Biochemist: The target is a DUF86 domain-containing protein from Bacteroidales, and the binder is a nanobody, numbered sequentially along its chain.

Target: MRETAKDKGRLQHILSSIERVQEFTKGMSKEELVNDTLHLHATVYNVQIVGEAVYKLTKEFKESHTETPWRMIEKMRHILVHDYYQINLDILWIVINEDLPVLEEQIKKYISDFKE

Starting design: EVQLQASGGGLVQAGGSLRLSCAASGRTDSIYLMAWFRQAPGKEREFVTAIRWLKGRTSYTDSVKGRFTISRDNAKNTVYLEMNSLKPEDTAVYYCATSTELTDVIVDPASEYDYWGQGTQVTVSS

Co-folded model of the target and the binder:
Amino acid sequence: MRETAKDKGRLQHILSSIERVQEFTKGMSKEELVNDTLHLHATVYNVQIVGEAVYKLTKEFKESHTETPWRMIEKMRHILVHDYYQINLDILWIVINEDLPVLEEQIKKYISDFKE
Amino acid sequence: EVQLQASGGGLVQAGGSLRLSCAASGRTDSIYLMAWFRQAPGKEREFVTAIRWLKGRTSYTDSVKGRFTISRDNAKNTVYLEMNSLKPEDTAVYYCATSTELTDVIVDPASEYDYWGQGTQVTVSS
Repeated sequence: MRETAKDKGRLQHILSSIERVQEFTKGMSKEELVNDTLHLHATVYNVQIVGEAVYKLTKEFKESHTETPWRMIEKMRHILVHDYYQINLDILWIVINEDLPVLEEQIKKYISDFKE
Repeated sequence: EVQLQASGGGLVQAGGSLRLSCAASGRTDSIYLMAWFRQAPGKEREFVTAIRWLKGRTSYTDSVKGRFTISRDNAKNTVYLEMNSLKPEDTAVYYCATSTELTDVIVDPASEYDYWGQGTQVTVSS
């Protein structure tokens, strides 16, 4: 299998991880998320998975889809390292509510561009 | 590494309009925020406006709200600043800047921006 043919599976993995973030935070305020360690950690884990999965997309795919800022999204792998022992909740909240929804729409479009 | 090129400055009478452009090149896939700052003679550089690259959410300093509009073209890696109803106090060198780090802050000290353009002079005569 060509490396670029594996990118569809990687995009599906990204989409699944975004959907989990949305599921885990549905109906929650920022304050509720902060105070719910289980949902907070599950959410952070999936945000990091989004970044890791984007990192694994081929260079060829990323270079042909320049509307998406791939290296910026790859930094989601490091969301826990802002301050030692602290999750940056303000950054996490913006990622959940602003960045991931836009990325989700882009990923859905890219998946649909692959032929069956 | 991102390189920024600001252009579109000039001399204009009070009440006039100008459009500034800031074109990004290099590692543009790392851009998170794009912003405009300005520096008048003898003053500190001050924040004017910013736009988040993915979502397009904007922020403006109070003195320019309703007069200035920031917009972006992600395909061209370019931001624009439409400046209307210009006043003599808008006279400054306008700098574009970018942040390539995840941040919760849209209105930032200049130190939060990693890469800067050379600036373009805007002069508003009375």

How does the nanobody sit?

Structural biologist: All structures and outcomes here are computed, not measured. It lies across a mostly helical surface. In CDR1, Asp29 makes backbone hydrogen bonds with target Arg71 and Met72. In CDR2, Arg52 and Arg57 form salt bridges to the acidic patch of target Glu98 and Asp99. In CDR3, Glu101 pairs with target Lys75, and Leu102 rests against target Met72, Met76 and Ile91. Each design is compared with the incumbent, the best so far.

Biochemist: What does D29V do?

Structural biologist: It is computed to be strongly unfavorable. Asp29 packs against target Pro69 and Arg71 besides making its backbone bonds, whereas the valine design cannot be placed reliably. A branched, nonpolar side chain may suit this spot beside an arginine poorly.

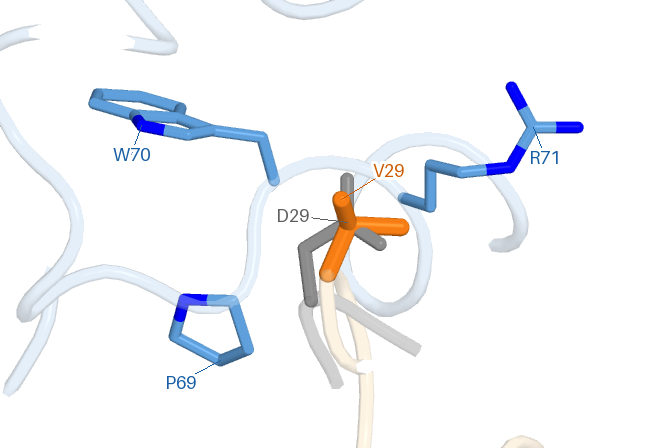
D29V laid onto the earlier pose near target Pro69, Trp70 and Arg71, with the old side chain gray, the new one orange and target residues blue. Dashes in these pictures mark polar contacts in a single prediction; the description keeps to bonds found in a majority of the models.

Biochemist: And K55V, in CDR2?

Structural biologist: That ranks higher and becomes the incumbent. Lys55 lies against target Glu98 without a salt bridge. Valine keeps that contact and adds target Val102, so nonpolar packing may be more useful here than charge. The gain comes despite binder Tyr32 losing its hydrogen bond to target Asp99.

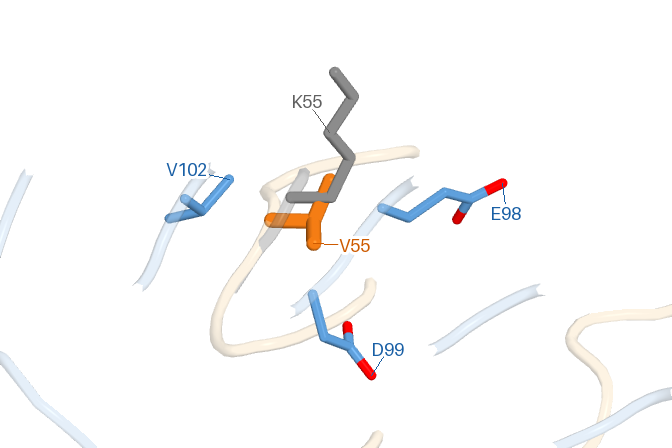
K55V with target Glu98, Asp99 and Val102.

Biochemist: What about D29S?

Structural biologist: Predicted binding is weaker. Serine keeps the backbone bonds and the packing on target Arg71, so the contacts don't explain it. Perhaps aspartate's negative charge helps near that arginine.

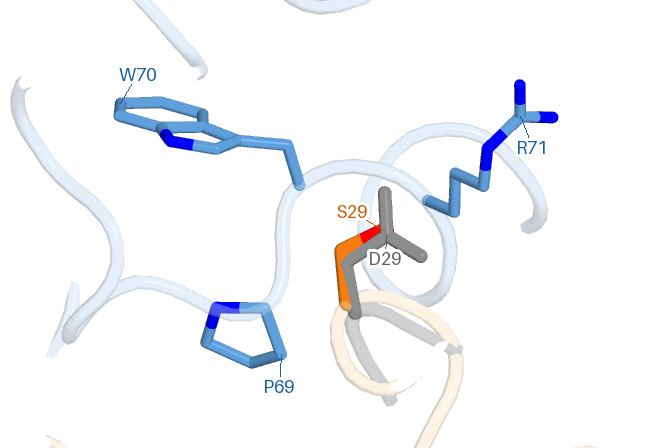
D29S with target Pro69, Trp70 and Arg71.

Biochemist: How does W53A fare?

Structural biologist: It ranks far lower. Trp53 in CDR2 packs against target Pro69, and with alanine the binder's placement becomes uncertain. Aromatic rings pack well on proline, and this one may also support its own loop.

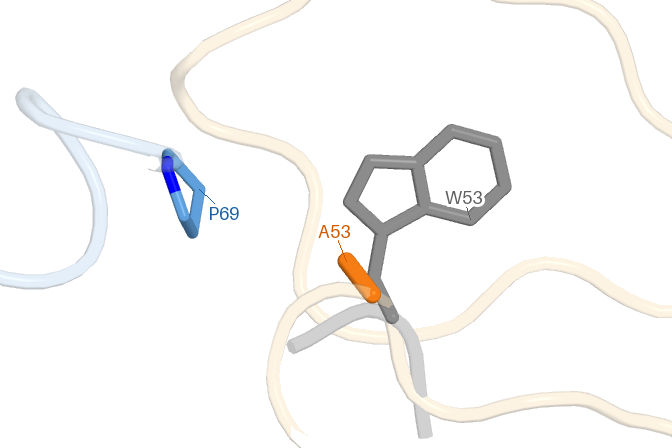
W53A with target Pro69.

Biochemist: And T100V, in CDR3?

Structural biologist: The swap is predicted to be neutral, so the incumbent stays. Thr100 hydrogen-bonds to target Lys75 through its backbone, and the similarly shaped valine does too. The hydroxyl seems dispensable.

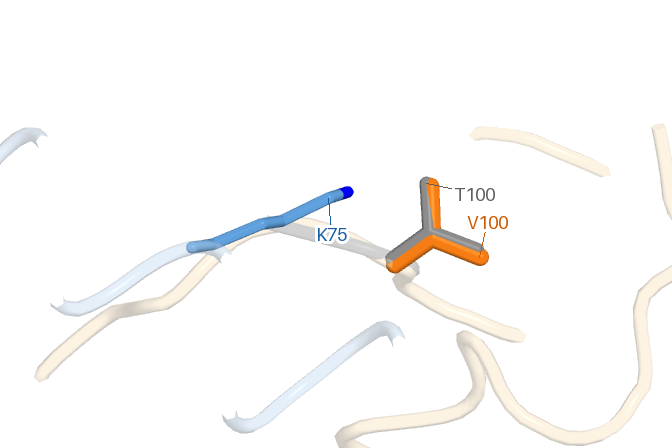
T100V with target Lys75.

Biochemist: What happens with Y32F?

Structural biologist: It is computed to be unfavorable. Tyr32 in CDR1 packs on target Met72, while the phenylalanine design has no dependable pose. The incumbent already lacks the Tyr32 hydrogen bond to target Asp99, so the contacts don't show why the hydroxyl matters.

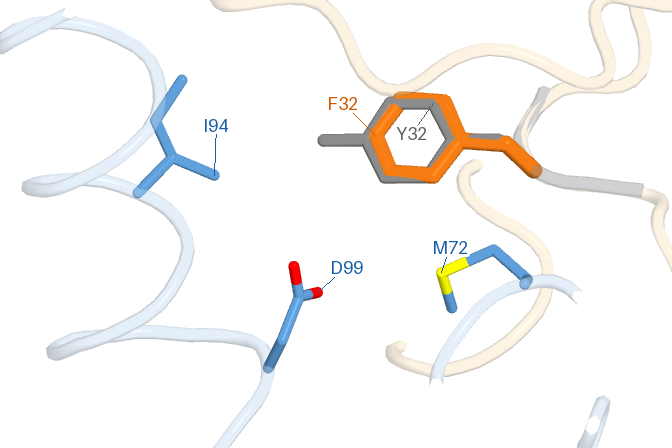
Y32F with target Met72, Ile94 and Asp99.

Biochemist: What about I31T together with L102Y?

Structural biologist: Predicted binding is much weaker. Ile31 in CDR1 only grazes target Pro69 and Met72, while binder Leu102 sits against target Met72, Met76 and Ile91. No trustworthy pose emerges, and this design alone can't tell us which swap is responsible.

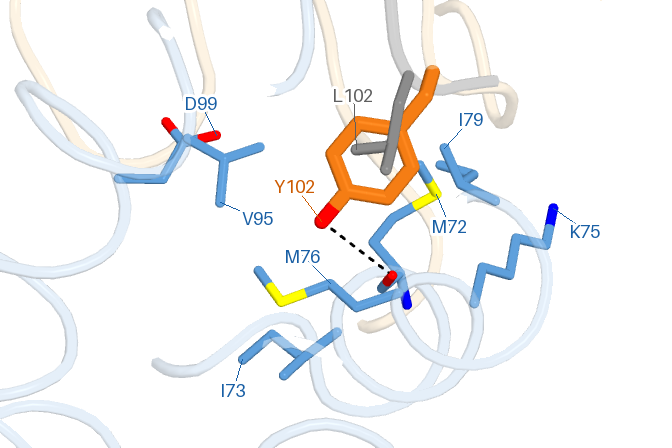
L102Y with target Met72, Ile73, Lys75, Met76, Ile79, Val95 and Asp99.

Biochemist: And D29N with L102P?

Structural biologist: The pair is predicted to be strongly deleterious, and the pose is again unresolved. Asparagine removes the charge beside target Arg71, while proline shortens a hydrophobic contact and constrains the CDR3 backbone. Either could be costly.

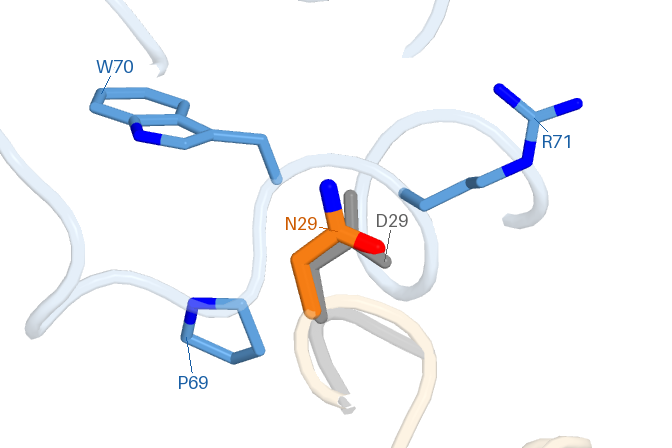
D29N with target Pro69, Trp70 and Arg71.

Biochemist: What does L102Y do alone?

Structural biologist: Predicted binding is stronger, making this the incumbent. Tyrosine keeps target Met72 and Ile91, gives up Met76, and reaches Lys75, Ile79 and Val95. The ring probably covers this largely hydrophobic patch better than leucine. Binder Asn74 also gains a hydrogen bond to the backbone of target Glu67. This implicates I31T in the earlier pair, despite Ile31's marginal contact.

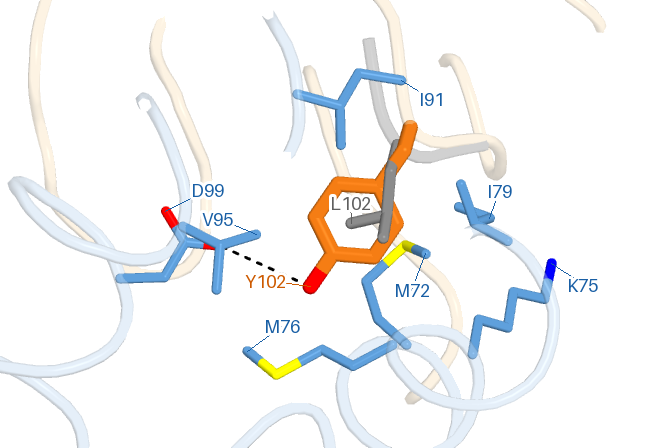
L102Y with target Met72, Lys75, Met76, Ile79, Ile91, Val95 and Asp99.

Biochemist: How about T100D?

Structural biologist: It ranks far lower. Aspartate keeps the backbone bond to target Lys75 and even adds a salt bridge to it, so the contacts offer no explanation. Since valine is tolerated, the position may prefer an uncharged, beta-branched residue.

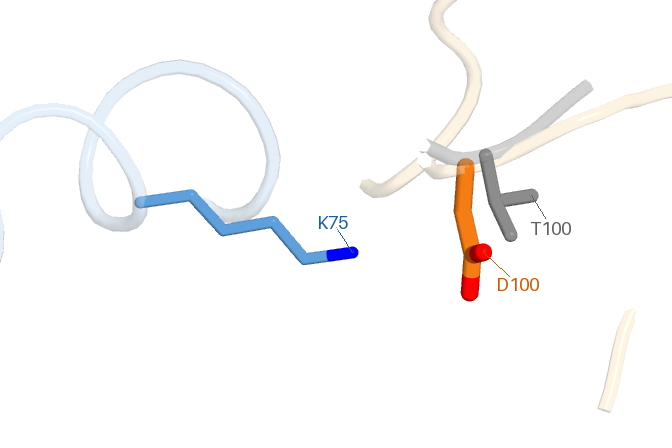
T100D with target Lys75.

Biochemist: And L54Y with E112L?

Structural biologist: Together they are computed to be favorable, and both are carried forward. Leu54 in CDR2 touches target Pro69, Asp99 and Val102. Tyrosine adds target Met72, Ile73, Leu103 and Gln106, hydrogen-bonding to Gln106 and the Leu103 backbone. Binder Val55 loses its contact with target Val102, and the Asn74 bond goes. Position 112 in CDR3 has no lasting target contact either way, so the ring is the likelier cause, though it isn't isolated.

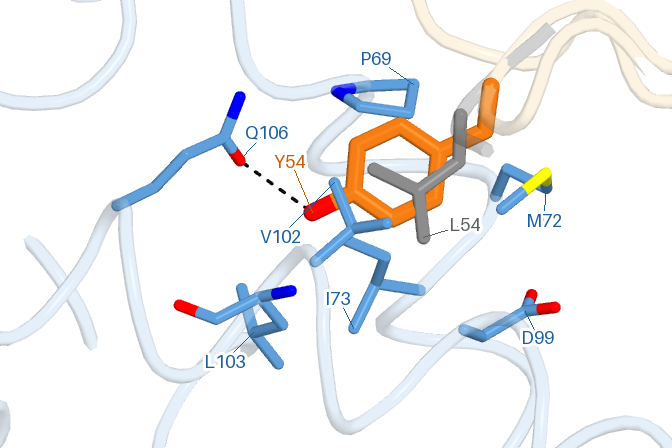
L54Y with target Pro69, Met72, Ile73, Asp99, Val102, Leu103 and Gln106.

Biochemist: What about reverting with Y54L and V55K?

Structural biologist: Predicted binding is far weaker. Leucine gives up the ring's extra packing and hydrogen bonds, while lysine touches target Val102 as well as Glu98. Binder Tyr102 trades a hydrogen bond to target Asp99 for one to the Met72 backbone. The lost ring is a plausible cause, but the swaps aren't separated.

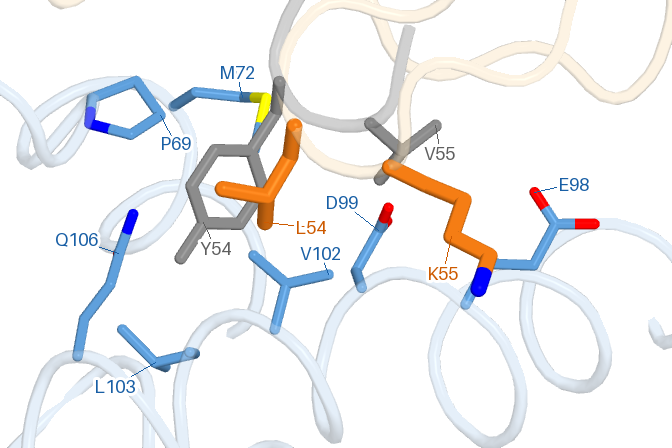
Y54L and V55K with target Pro69, Met72, Glu98, Asp99, Val102, Leu103 and Gln106.

Biochemist: And S30T with D104T?

Structural biologist: That design ranks lower. In CDR1, Thr30 packs on target Arg71, which serine only brushes. In CDR3, Thr104 removes a like-charge approach to target Asp90 and packs on Ile91 instead. Both look helpful, but binder Asp29 loses target Pro69 and binder Tyr102 loses its bond to target Asp99, which may outweigh them.

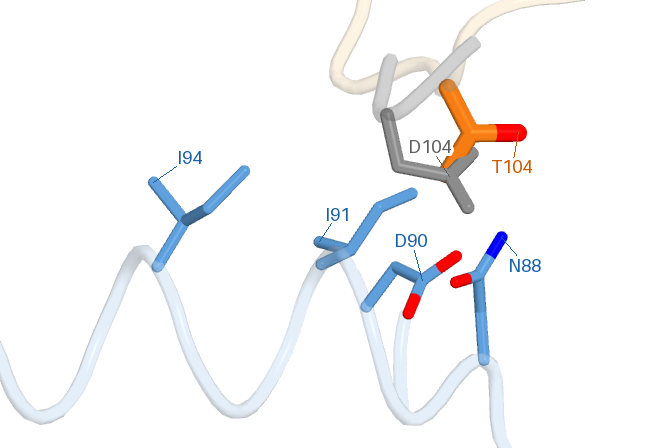
D104T with target Asn88, Asp90, Ile91 and Ile94.

Biochemist: What does D29Y do?

Structural biologist: It is predicted to be strongly deleterious. Tyrosine still touches target Arg71 but loses Pro69 and the backbone bonds, and binder Arg27 no longer packs on Arg71. The ring probably displaces the loop. With the valine and serine results, this suggests that both small size and negative charge matter here.

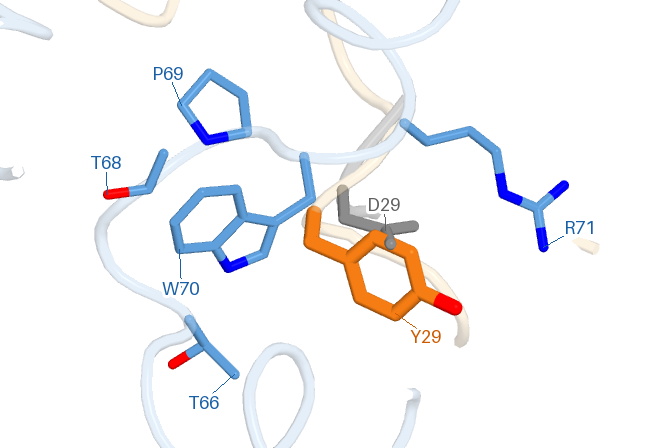
D29Y with target Thr66, Thr68, Pro69, Trp70 and Arg71.

Biochemist: How about S99T with I106N?

Structural biologist: The pair is predicted to be beneficial and gives the new incumbent. Neither CDR3 position contacts the target consistently, before or after, so the effect may come through loop shape. Binder Val105 now packs on target Ile94, binder Tyr102 bonds to the target's Met72 backbone instead of Asp99, and binder Asp104 stops packing on target Asp90. Neither swap can take sole credit.

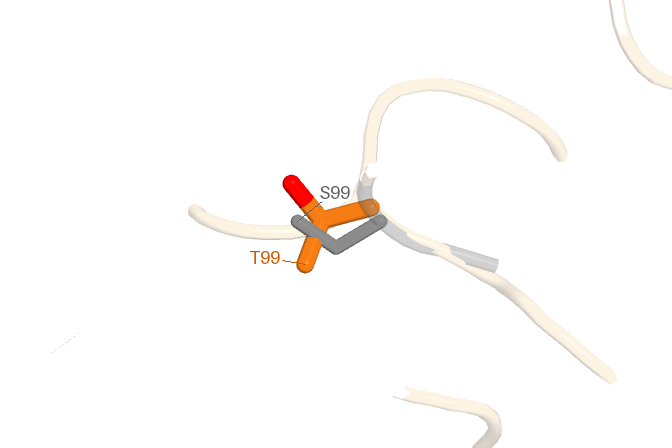
S99T, with no target residue close enough to be drawn.

Biochemist: And Y102N?

Structural biologist: It is computed to be very unfavorable. Of tyrosine's partners on the target, asparagine keeps only Ile91, losing Met72, Lys75, Ile79, Val95 and the hydrogen bond. A short polar side chain apparently leaves this patch uncovered.

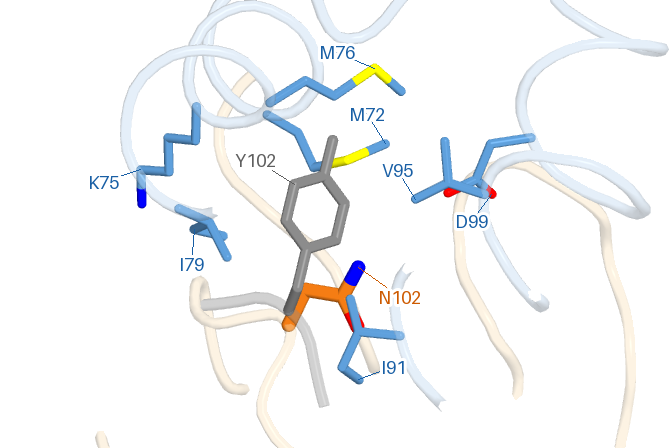
Y102N with target Met72, Lys75, Met76, Ile79, Ile91, Val95 and Asp99.

Biochemist: What happens with Y54F?

Structural biologist: It ranks about level with the incumbent, which stays. Phenylalanine keeps all the packing but loses the hydrogen bonds to target Leu103 and Gln106. That suggests the ring matters more than its hydroxyl.

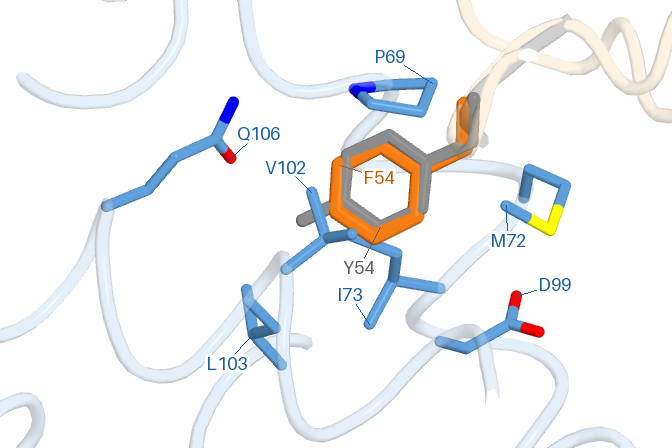
Y54F with target Pro69, Met72, Ile73, Asp99, Val102, Leu103 and Gln106.

Biochemist: And Y32L?

Structural biologist: Predicted binding is much weaker. Leucine still packs on target Met72, but other contacts shift. Binder Arg52 gains target Ile94, while binder Asp29 loses its backbone bond to target Arg71, binder Val55 leaves target Asp99, and binder Tyr102 stops packing on Met72. Since phenylalanine also ranks lower, the whole tyrosine may help organize the loops.

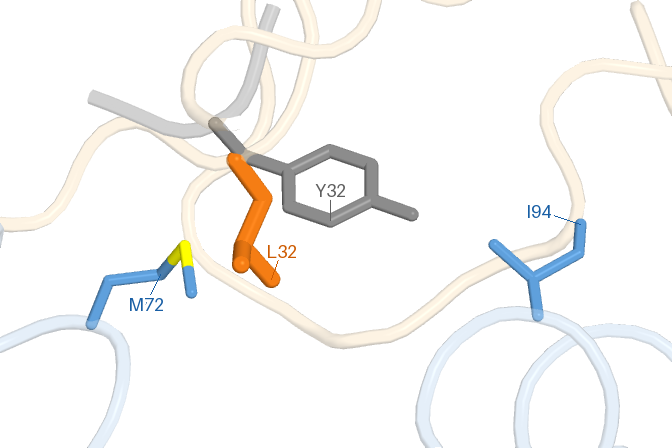
Y32L with target Met72 and Ile94.

Biochemist: Which design is best overall?

Structural biologist: The one carrying L54Y, K55V, S99T, L102Y, I106N and E112L. It ranks far higher than the start, and its interface is predicted with confidence.

Final design: EVQLQASGGGLVQAGGSLRLSCAASGRTDSIYLMAWFRQAPGKEREFVTAIRWYVGRTSYTDSVKGRFTISRDNAKNTVYLEMNSLKPEDTAVYYCATTTEYTDVNVDPASLYDYWGQGTQVTVSS

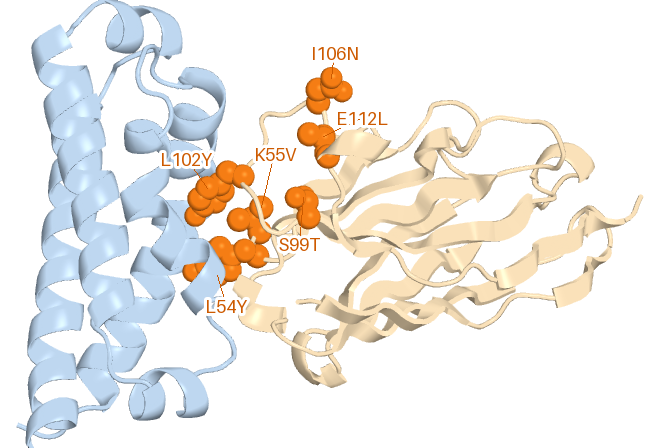
The whole final complex, with the target pale blue, the binder pale orange and side chains that differ from the start as orange spheres.

Biochemist: So what does this target want from a binder?

Structural biologist: The predictions favor aromatic rings on the hydrophobic surfaces flanking target Met72. Tyrosine or phenylalanine at binder position 54 covers target Pro69, Ile73, Val102 and Leu103, and tyrosine at binder position 102 reaches target Ile79, Ile91 and Val95. Around these, they favor keeping the binder's Asp29 against target Arg71, along with its Ile31, Tyr32 and Trp53, and using valine at 55 and threonine or valine at 100. The salt bridges from binder Arg52, Arg57 and Glu101 persist, though no swap tests them.

The predictions argue against replacing binder Asp29, shrinking the aromatic side chains, or putting aspartate at binder position 100. An added salt bridge or a relieved charge clash does not guarantee stronger predicted binding, and CDR3 residues that never touch the target can still matter.